User: The target is a putative quinol monooxygenase from Actinomycetes, possibly a single domain of it: MILITKFHARSNEAAAELRRRLLTTAASVPAETGNLGYEVCELEGRPEILYVVESWQTAVDAAGHVRRMEESGAIAGVLPLLAEPLSTTTLDTIPGERSS

The starting binder is this nanobody: QVQLVESGGGSVQAGGSLRLSCAASGRTLSTYIVAWFRQAPGKERENVAVILPRSGSTYYAESVKGRFTISRDNAKNTVYLQMNSLKPEDTAVYYCAAFLLYPEDRDDGGTTHYWGQGTQVTVSS

Predicted starting complex, target first:
């Protein structure tokens, strides 16, 4: 399962702090149960807009990660930096696809 | 589907207080992150207060910390923003937003967040 979360920073300063916080999270996420990937990305031409692309074995594993982020205060720490609410897209991988 | 309606905006002198309300219909807000955002003319929209669904934790922008209080009343399906010691810099349109945090709670229509229409707050010196 794939999660894509948009983080639209309210300023360039907020974007810099958001990058720092997200990269700190990215360093620890590979050790979490069921994690297959965690990528912090910038929108080309719009560096104040960040995307996190996550891959998880199961929906339960992904939900466990989200719960740990809420409980740790990580989600609350990024929300003041945003110009709009978080937007998460959830995708299922189509079996047999070479480029997903 | 969630519909959010803000109320309680208006004009007030500096040092005054207002309480904004965000009433929801369609779905209960108890499983949503609810946030207040504001946008002053010519500026980017900014988050000013947040309340989390499960922990109930609250968070505030530094510019409003100690003056604003967000709270949730699940029985009324309503979130409030108590704004005290208002300053001219607080003049903005205030928006209530609700968004799903957990993958298992998502709307089958793909919608993960909702906005209210906004309510004007004007603080005169």
């Amino acid at each position: 399962m794939i999660l894509i979360t948009k983080f639209h920073a309210r300023s360039n300063e907020a974007a810099a702090e958001l990058r720092r916080r997200l990269l700190t999270t990215a360093a620890s996420v590979p050790a979490e149960t069921g994690n297959l990937g965690y990528e912090v990305c910038e929108l080309e031409g719009r560096p104040e807009i960040l995307y996190v692309v996550e891959s998880w074995q199961t929906a339960v594993d992904a939900a466990g990660h989200v719960r740990r982020m809420e409980e740790s205060g990580a989600i609350a720490g990024v929300l003041p930096l945003l110009a709009e609410p978080l937007s998460t897209t959830t995708l299922d991988t189509i079996p047999g696809e070479r480029s997903s | 589907q969630v519909q959010l309606v803000e109320s309680g905006g208006g004009s007030v002198q500096a040092g005054g207080s207002l309480r904004l309300s965000c009433a929801a219909s369609g779905r209960t807000l108890s499983t949503y992150i609810v946030a207040w955002f504001r946008q002053a003319p010519g500026k980017e929209r900014e988050n000013v207060a947040v309340i989390l669904p499960r922990s109930g934790s609250t968070y505030y922008a530094e510019s409003v910390k100690g003056r604003f209080t967000i709270s949730r009343d699940n029985a009324k399906n309503t979130v409030y923003l108590q704004m005290n010691s208002l300053k001219p810099e607080d003049t903005a349109v205030y928006y209530c937003a609700a968004f799903l945090l957990y993958p298992e709670d998502r709307d089958d229509g793909g919608t993960t967040h909702y906005w209210g229409q906004g309510t004007q707050v004007t603080v005169s010196s």

Where do they meet?

Expert: The nanobody covers a helical patch around the target's Val66, Glu70, Ile75, Ala76 and Leu79, plus the loop containing Pro85, which leads into a strand. It uses all three CDR loops and part of its framework. Numbering is sequential along each chain, not by an antibody scheme. All structures and binding outcomes here are computed, not measured.

User: What does the binder's p.Phe99Leu/p.Thr112Tyr do?

Expert: Predicted binding is reduced. In CDR3, Phe99 rests against target Leu79, Pro85 and Leu86, while Thr112 grazes target Ser87 and Thr88. The variant has no reliable pose, and either replacement could be responsible.

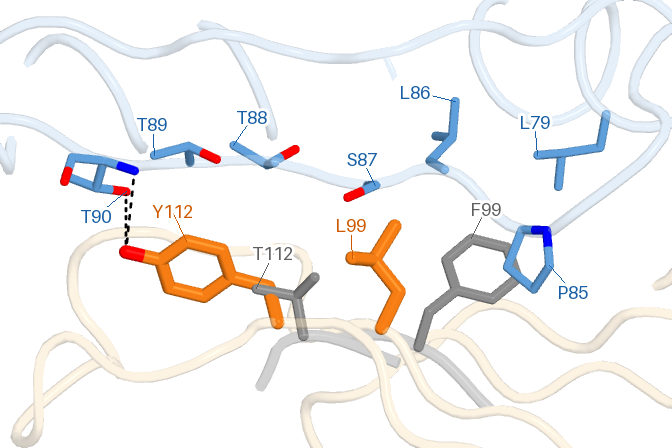
p.Phe99Leu/p.Thr112Tyr near target Leu79, Pro85 and Thr88, with old side chains gray, new ones orange and target residues blue. These views use one predicted model apiece and draw its polar contacts as dashes; the text goes by what most predictions agree on, which may be fewer bonds.

User: And p.Leu52Phe, in CDR2?

Expert: This leaves predicted binding essentially unchanged. Leu52 touches target Glu70, and the larger ring also reaches Ile75 and Leu79. Framework Asn47 loses target Leu79, however, which may offset the gain.

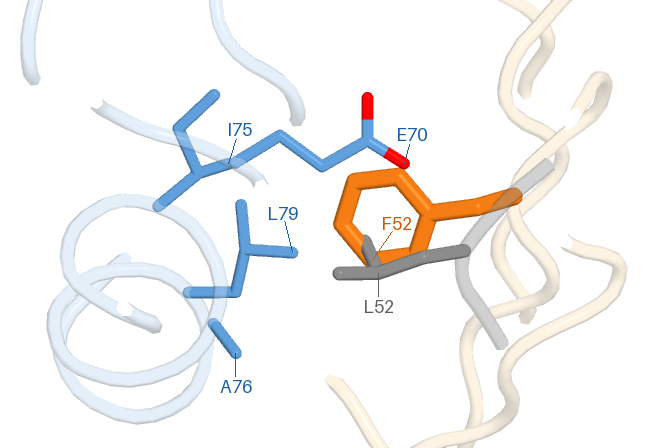
p.Leu52Phe beside target Glu70, Ile75, Ala76 and Leu79.

User: What about p.Ser55Leu?

Expert: Predicted binding is about the same. The backbone hydrogen bond from CDR2's Ser55 to target Glu70 disappears, and leucine finds no lasting contact, so that bond seems dispensable.

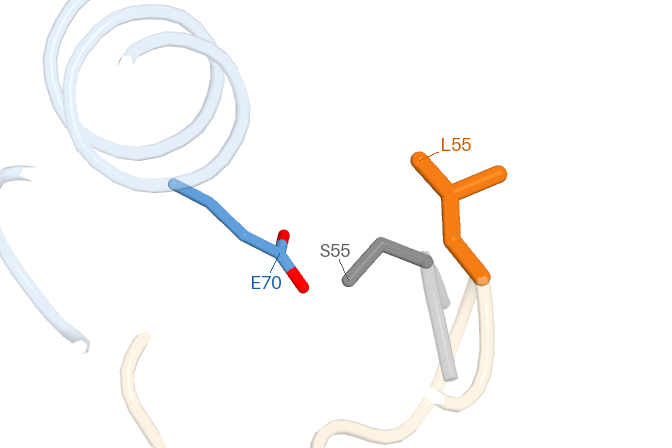
p.Ser55Leu near target Glu70.

User: How does p.Glu104Tyr fare?

Expert: Again, predicted binding hardly changes. CDR3 gives up Glu104's salt bridge with target Arg67, and tyrosine makes no stable contact instead. The charge pair may be worth little because water competes for both partners.

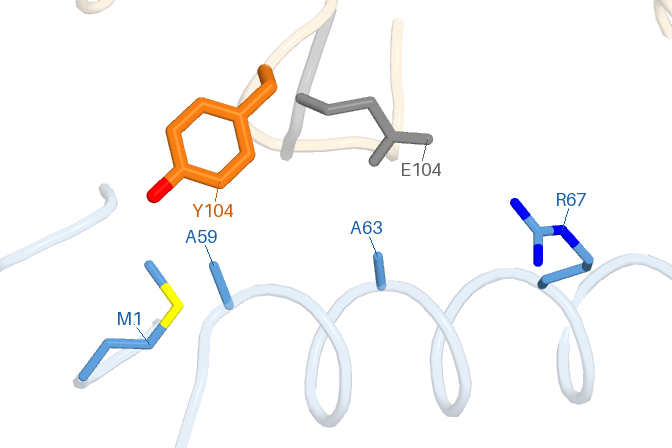
p.Glu104Tyr with target Ala59, Ala63 and Arg67.

User: And p.Ser55Pro?

Expert: Predicted binding stays roughly level. Proline has no backbone NH to donate, and the bond to target Glu70 goes, as does Leu52's contact there. Possibly in compensation, framework Arg45 pairs with target Glu84, and binder Arg54 leaves the like-charged target Arg67.

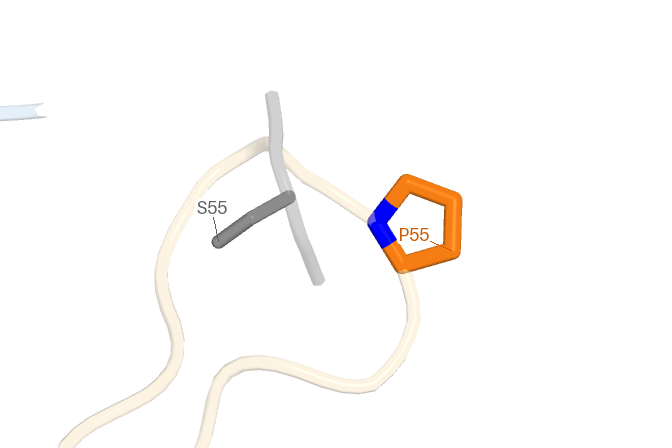
p.Ser55Pro, with the old binder laid onto the new pose and no target residue close enough to draw.

User: What happens with p.Leu52Phe/p.Thr112Asn?

Expert: Predicted binding is effectively unchanged. Phe52 spreads over target Glu70, Ile75 and Ala76, while Asn112 settles against target Ser87 and Thr88, hydrogen bonding to the latter's backbone. The extra contacts bring no clear benefit, so the starting sequence remains the working design.

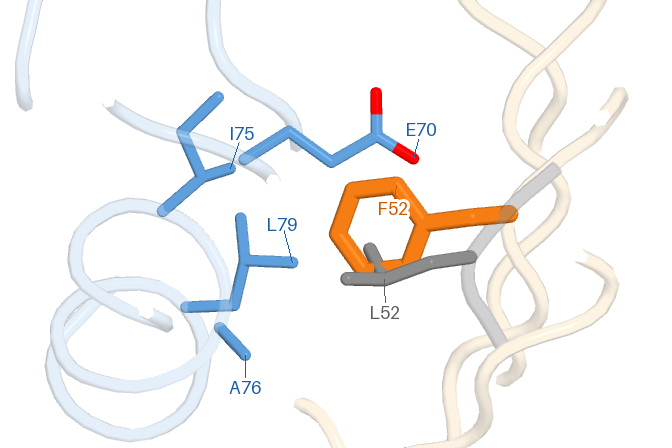
p.Leu52Phe with target Glu70, Ile75, Ala76 and Leu79.

User: What does p.Pro103Tyr do?

Expert: It reduces predicted binding. Pro103 in CDR3 lies against target Ala63, whereas the tyrosine variant cannot be placed with confidence. The loop may need proline's rigidity or lack room for tyrosine.

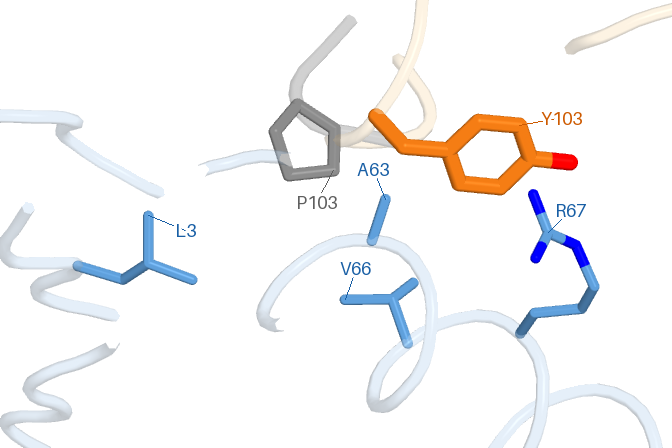
p.Pro103Tyr near target Ala63, Val66 and Arg67.

User: And p.Tyr59Gly/p.Tyr102Glu?

Expert: Predicted binding is reduced, with no dependable pose. Tyr59 in CDR2 covers target Ala76. Tyr102 in CDR3 leans on target Val66 and Arg67 and hydrogen bonds to Glu70. Losing either ring could matter, as could bringing an acid near that glutamate.

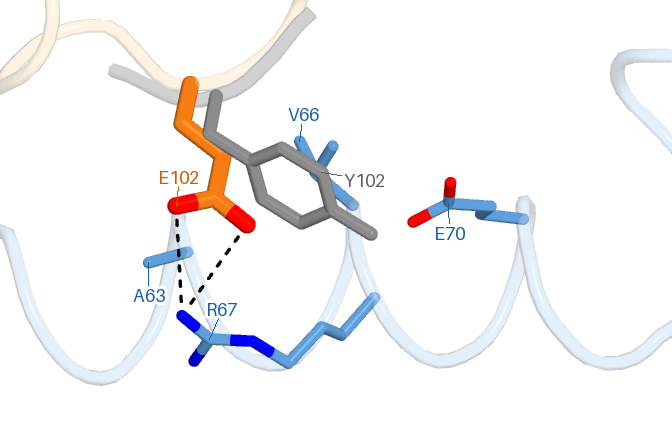
p.Tyr102Glu among target Ala63, Val66, Arg67 and Glu70.

User: How about p.Tyr102Met?

Expert: Predicted binding is improved, and this becomes the working design. Methionine gives up tyrosine's contacts with target Arg67 and Glu70, keeps Val66, and reaches Met1, Ala62 and Ala63. A flexible, nonpolar chain plausibly suits this hydrophobic patch better. Binder Leu101 also gains target Leu86, and binder Arg54 forms a salt bridge with target Glu70.

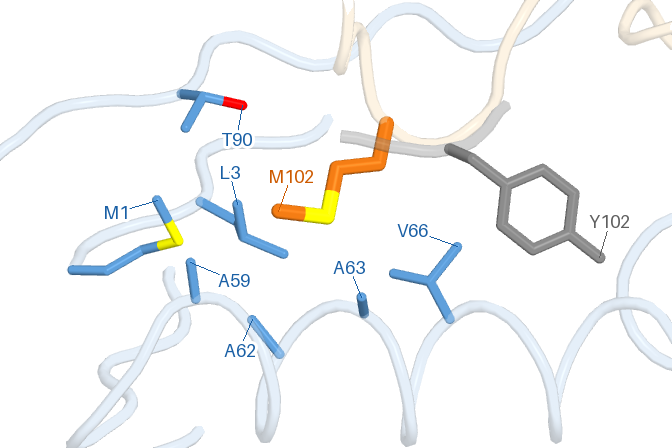
p.Tyr102Met with target Met1, Leu3, Ala62, Ala63 and Val66.

User: From there, what does p.Met102Val/p.Pro103Gln do?

Expert: It sharply reduces predicted binding, leaving no trustworthy pose. Valine may be too short for methionine's patch. Pro103 now only brushes target Thr88 and Thr90, but may still shape the loop. The two effects cannot be separated.

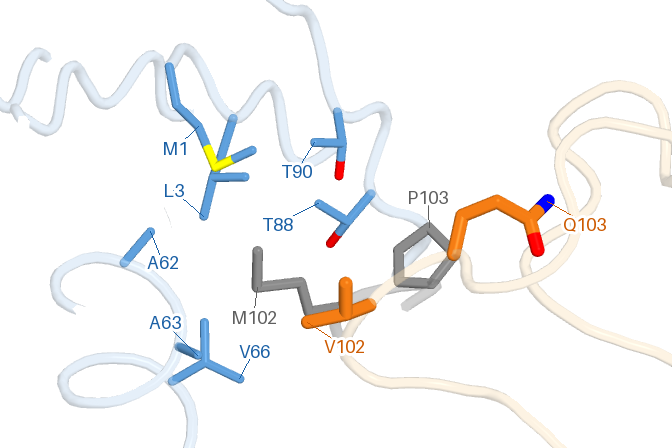
p.Met102Val/p.Pro103Gln laid onto the earlier design's pose, near target Ala62, Val66 and Thr90.

User: And p.Thr112Phe?

Expert: Predicted binding is greatly reduced. Thr112 sits against target Thr88, and the variant has no convincing pose. A bulky ring may fit poorly alongside this polar strand.

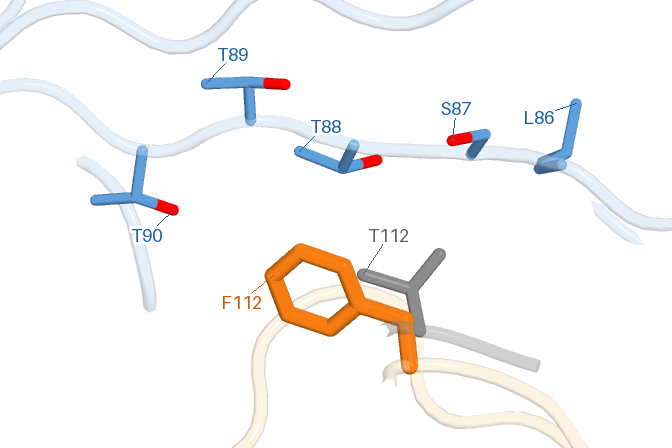
p.Thr112Phe beside the target stretch from Leu86 to Thr90.

User: What about p.His113Gln?

Expert: This reduces predicted binding. In CDR3, His113 rests on target Pro85, while glutamine only skims the target from Glu84 to Ser87. A flat ring probably seats better against the proline than a flexible amide does.

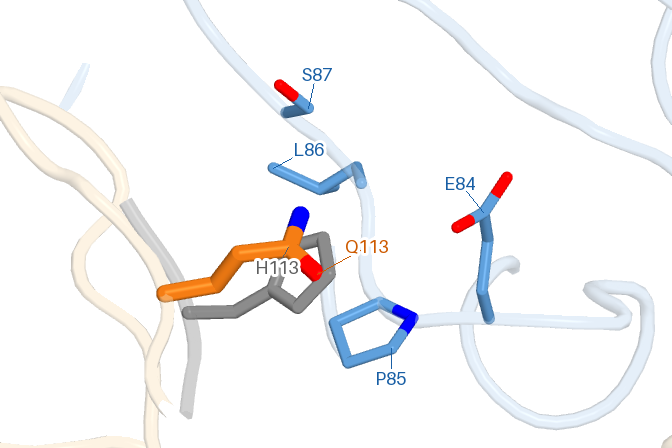
p.His113Gln with target Glu84, Pro85, Leu86 and Ser87.

User: How does p.Leu52Phe fare with Met102 present?

Expert: Predicted binding is improved, so Phe52 joins the working design. The ring keeps leucine's contact with target Glu70 and adds Ile75 and Ala76, probably burying more nonpolar surface. Similar contacts bring no gain alongside Tyr102, so the benefit appears to depend on the surrounding residues.

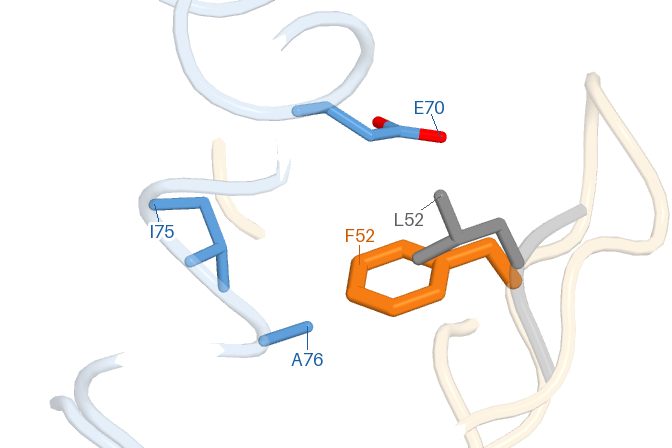
p.Leu52Phe against target Glu70, Ile75 and Ala76.

User: And p.Arg54Asp/p.Phe99Ile?

Expert: The pair reduces predicted binding steeply. Arg54 now merely grazes target Glu70, and Asp54 grazes Glu71, a like charge. Ile99 keeps target Pro85 but loses Leu79, while binder Tyr59 and Leu101 lose target Ala76 and Val66, respectively. Repulsion, looser packing or both could be responsible.

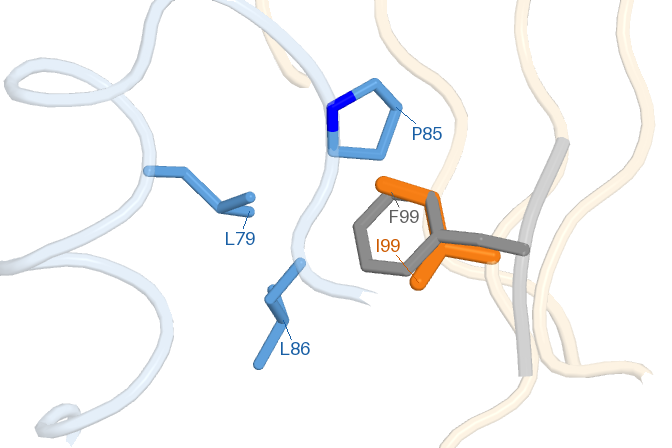
p.Phe99Ile near target Leu79, Pro85 and Leu86.

User: What does p.Thr112Phe do with Phe52 in place?

Expert: Predicted binding is reduced. The ring touches target Thr88 and Thr89 but cannot reproduce threonine's hydrogen bond to the Thr88 backbone. Binder Met102 also loses target Ala62. This again suggests that the strand is a poor match for an aromatic here.

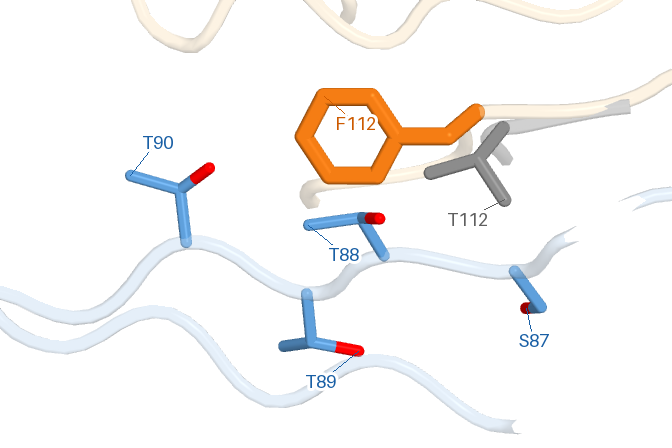
p.Thr112Phe along target Ser87, Thr88, Thr89 and Thr90.

User: How about p.Phe52Asp/p.Pro103His?

Expert: Predicted binding is heavily reduced. Asp52 loses target Ile75 and Ala76 and hardly meets the like-charged Glu70. His103 gains closer contact with target Thr88 and Thr90, but binder Thr112 loses its hydrogen bond. Either replacement may contribute.

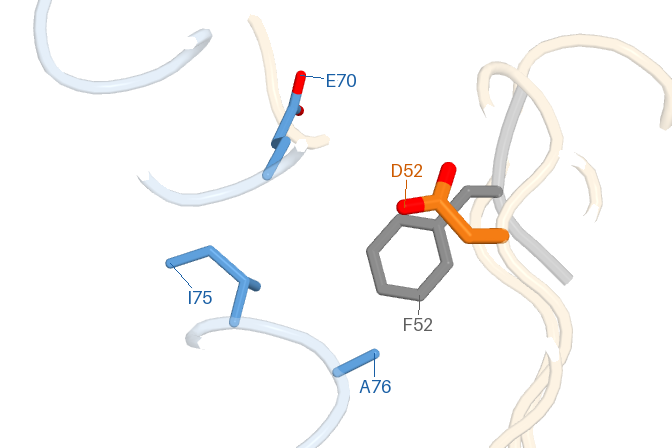
p.Phe52Asp with target Glu70, Ile75 and Ala76.

User: And p.Phe52Gln?

Expert: It reduces predicted binding. Glutamine hydrogen bonds to the backbone of target Glu70 but gives up the ring's packing there and on Ile75 and Ala76. The polar bond apparently cannot repay that loss.

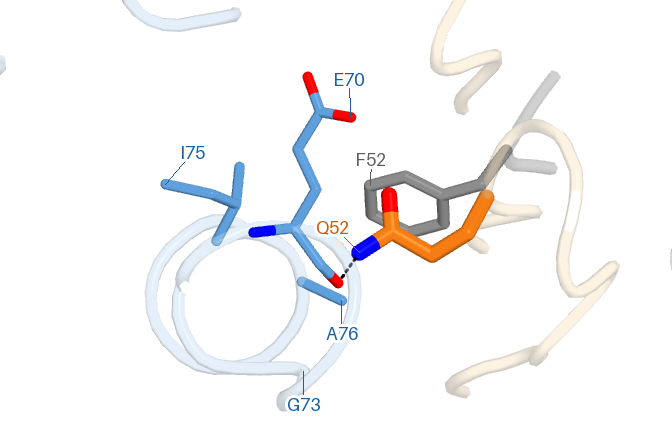
p.Phe52Gln near target Glu70, Gly73, Ile75 and Ala76.

User: What happens with p.Arg54Gly/p.Gly110Asn?

Expert: Predicted binding is improved, and both enter the working design. Gly54 drops arginine's faint contact with target Glu70. In CDR3, Gly110 has no lasting contact, whereas Asn110 lies against target Thr89 and hydrogen bonds to it. Binder Gly109 and Thr111 form backbone-to-backbone hydrogen bonds with target Thr90 and Thr88, respectively, although Thr112 loses its bond. This sheet-like pairing plausibly explains the gain, but neither replacement can be credited alone.

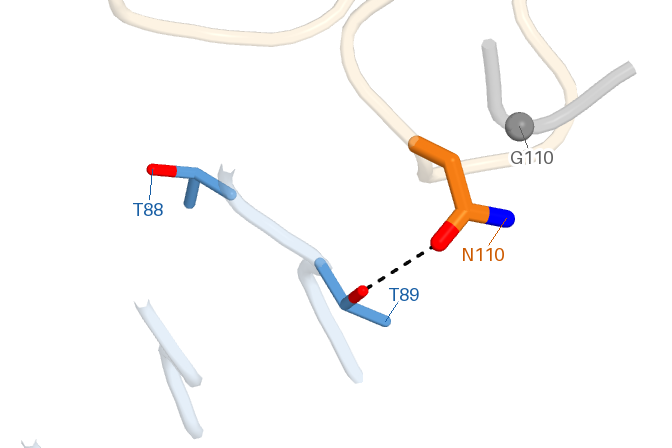
p.Gly110Asn beside target Thr88 and Thr89.

User: And p.Phe52Leu/p.Leu101Gln?

Expert: Predicted binding is reduced by a wide margin. Leu52 loses target Ile75 and Ala76 and scarcely reaches Glu70. In CDR3, Gln101 keeps leucine's contacts with target Val66, Glu70 and Ile75 and its backbone bond to Thr88, but loses Leu86. An amide may be costly in these largely nonpolar surroundings, though the lost ring could matter too.

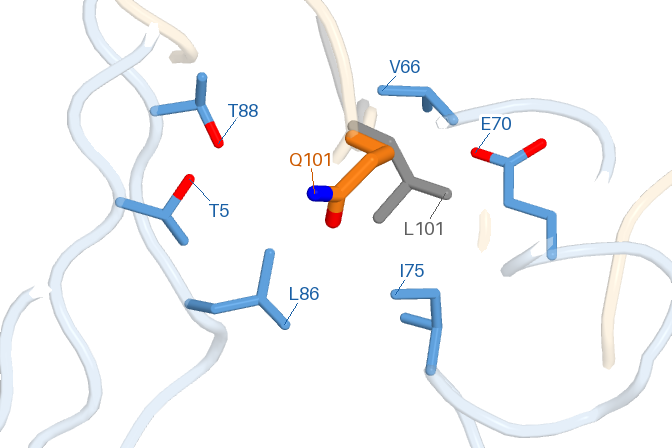
p.Leu101Gln among target Val66, Glu70, Ile75, Leu86 and Thr88.

User: Which design is best overall?

Expert: The one carrying p.Leu52Phe/p.Arg54Gly/p.Tyr102Met/p.Gly110Asn. Its predicted binding is greatly improved over the start, and its interface is modelled with confidence.

Its sequence is: QVQLVESGGGSVQAGGSLRLSCAASGRTLSTYIVAWFRQAPGKERENVAVIFPGSGSTYYAESVKGRFTISRDNAKNTVYLQMNSLKPEDTAVYYCAAFLLMPEDRDDGNTTHYWGQGTQVTVSS

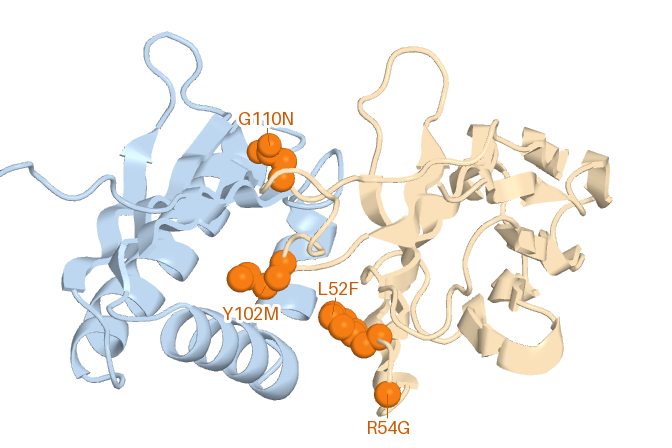
The whole final complex, with the target pale blue, the binder pale orange and side chains that differ from the start as orange spheres.

User: What does this target want from a binder?

Expert: The predictions favor nonpolar cover over the helices and hydrogen bonds along the strand. Binder position 102 prefers methionine, which ends up against target Leu3 and Val66. With that present, position 52 prefers phenylalanine over target Glu70, Ile75 and Ala76. Binder Tyr59, Phe99 and Leu101 extend the cover across target Ala76, Leu79, Pro85 and Leu86, although they are only ever replaced in combination.

Target Pro85 suits rings, supplied by the binder's His113 and framework Phe37 and Trp115. Along target Thr88 to Thr90, the predictions favor backbone pairing through binder residues 109 to 111, with polar Asn110, as seen together with Gly54.

They disfavor phenylalanine at binder position 112, polar residues at 52, glutamine at 113 and replacing Pro103. Designs bringing acids near target Glu70 also fare poorly, though always alongside another replacement. The starting contacts of binder Ser55 and Glu104 appear expendable.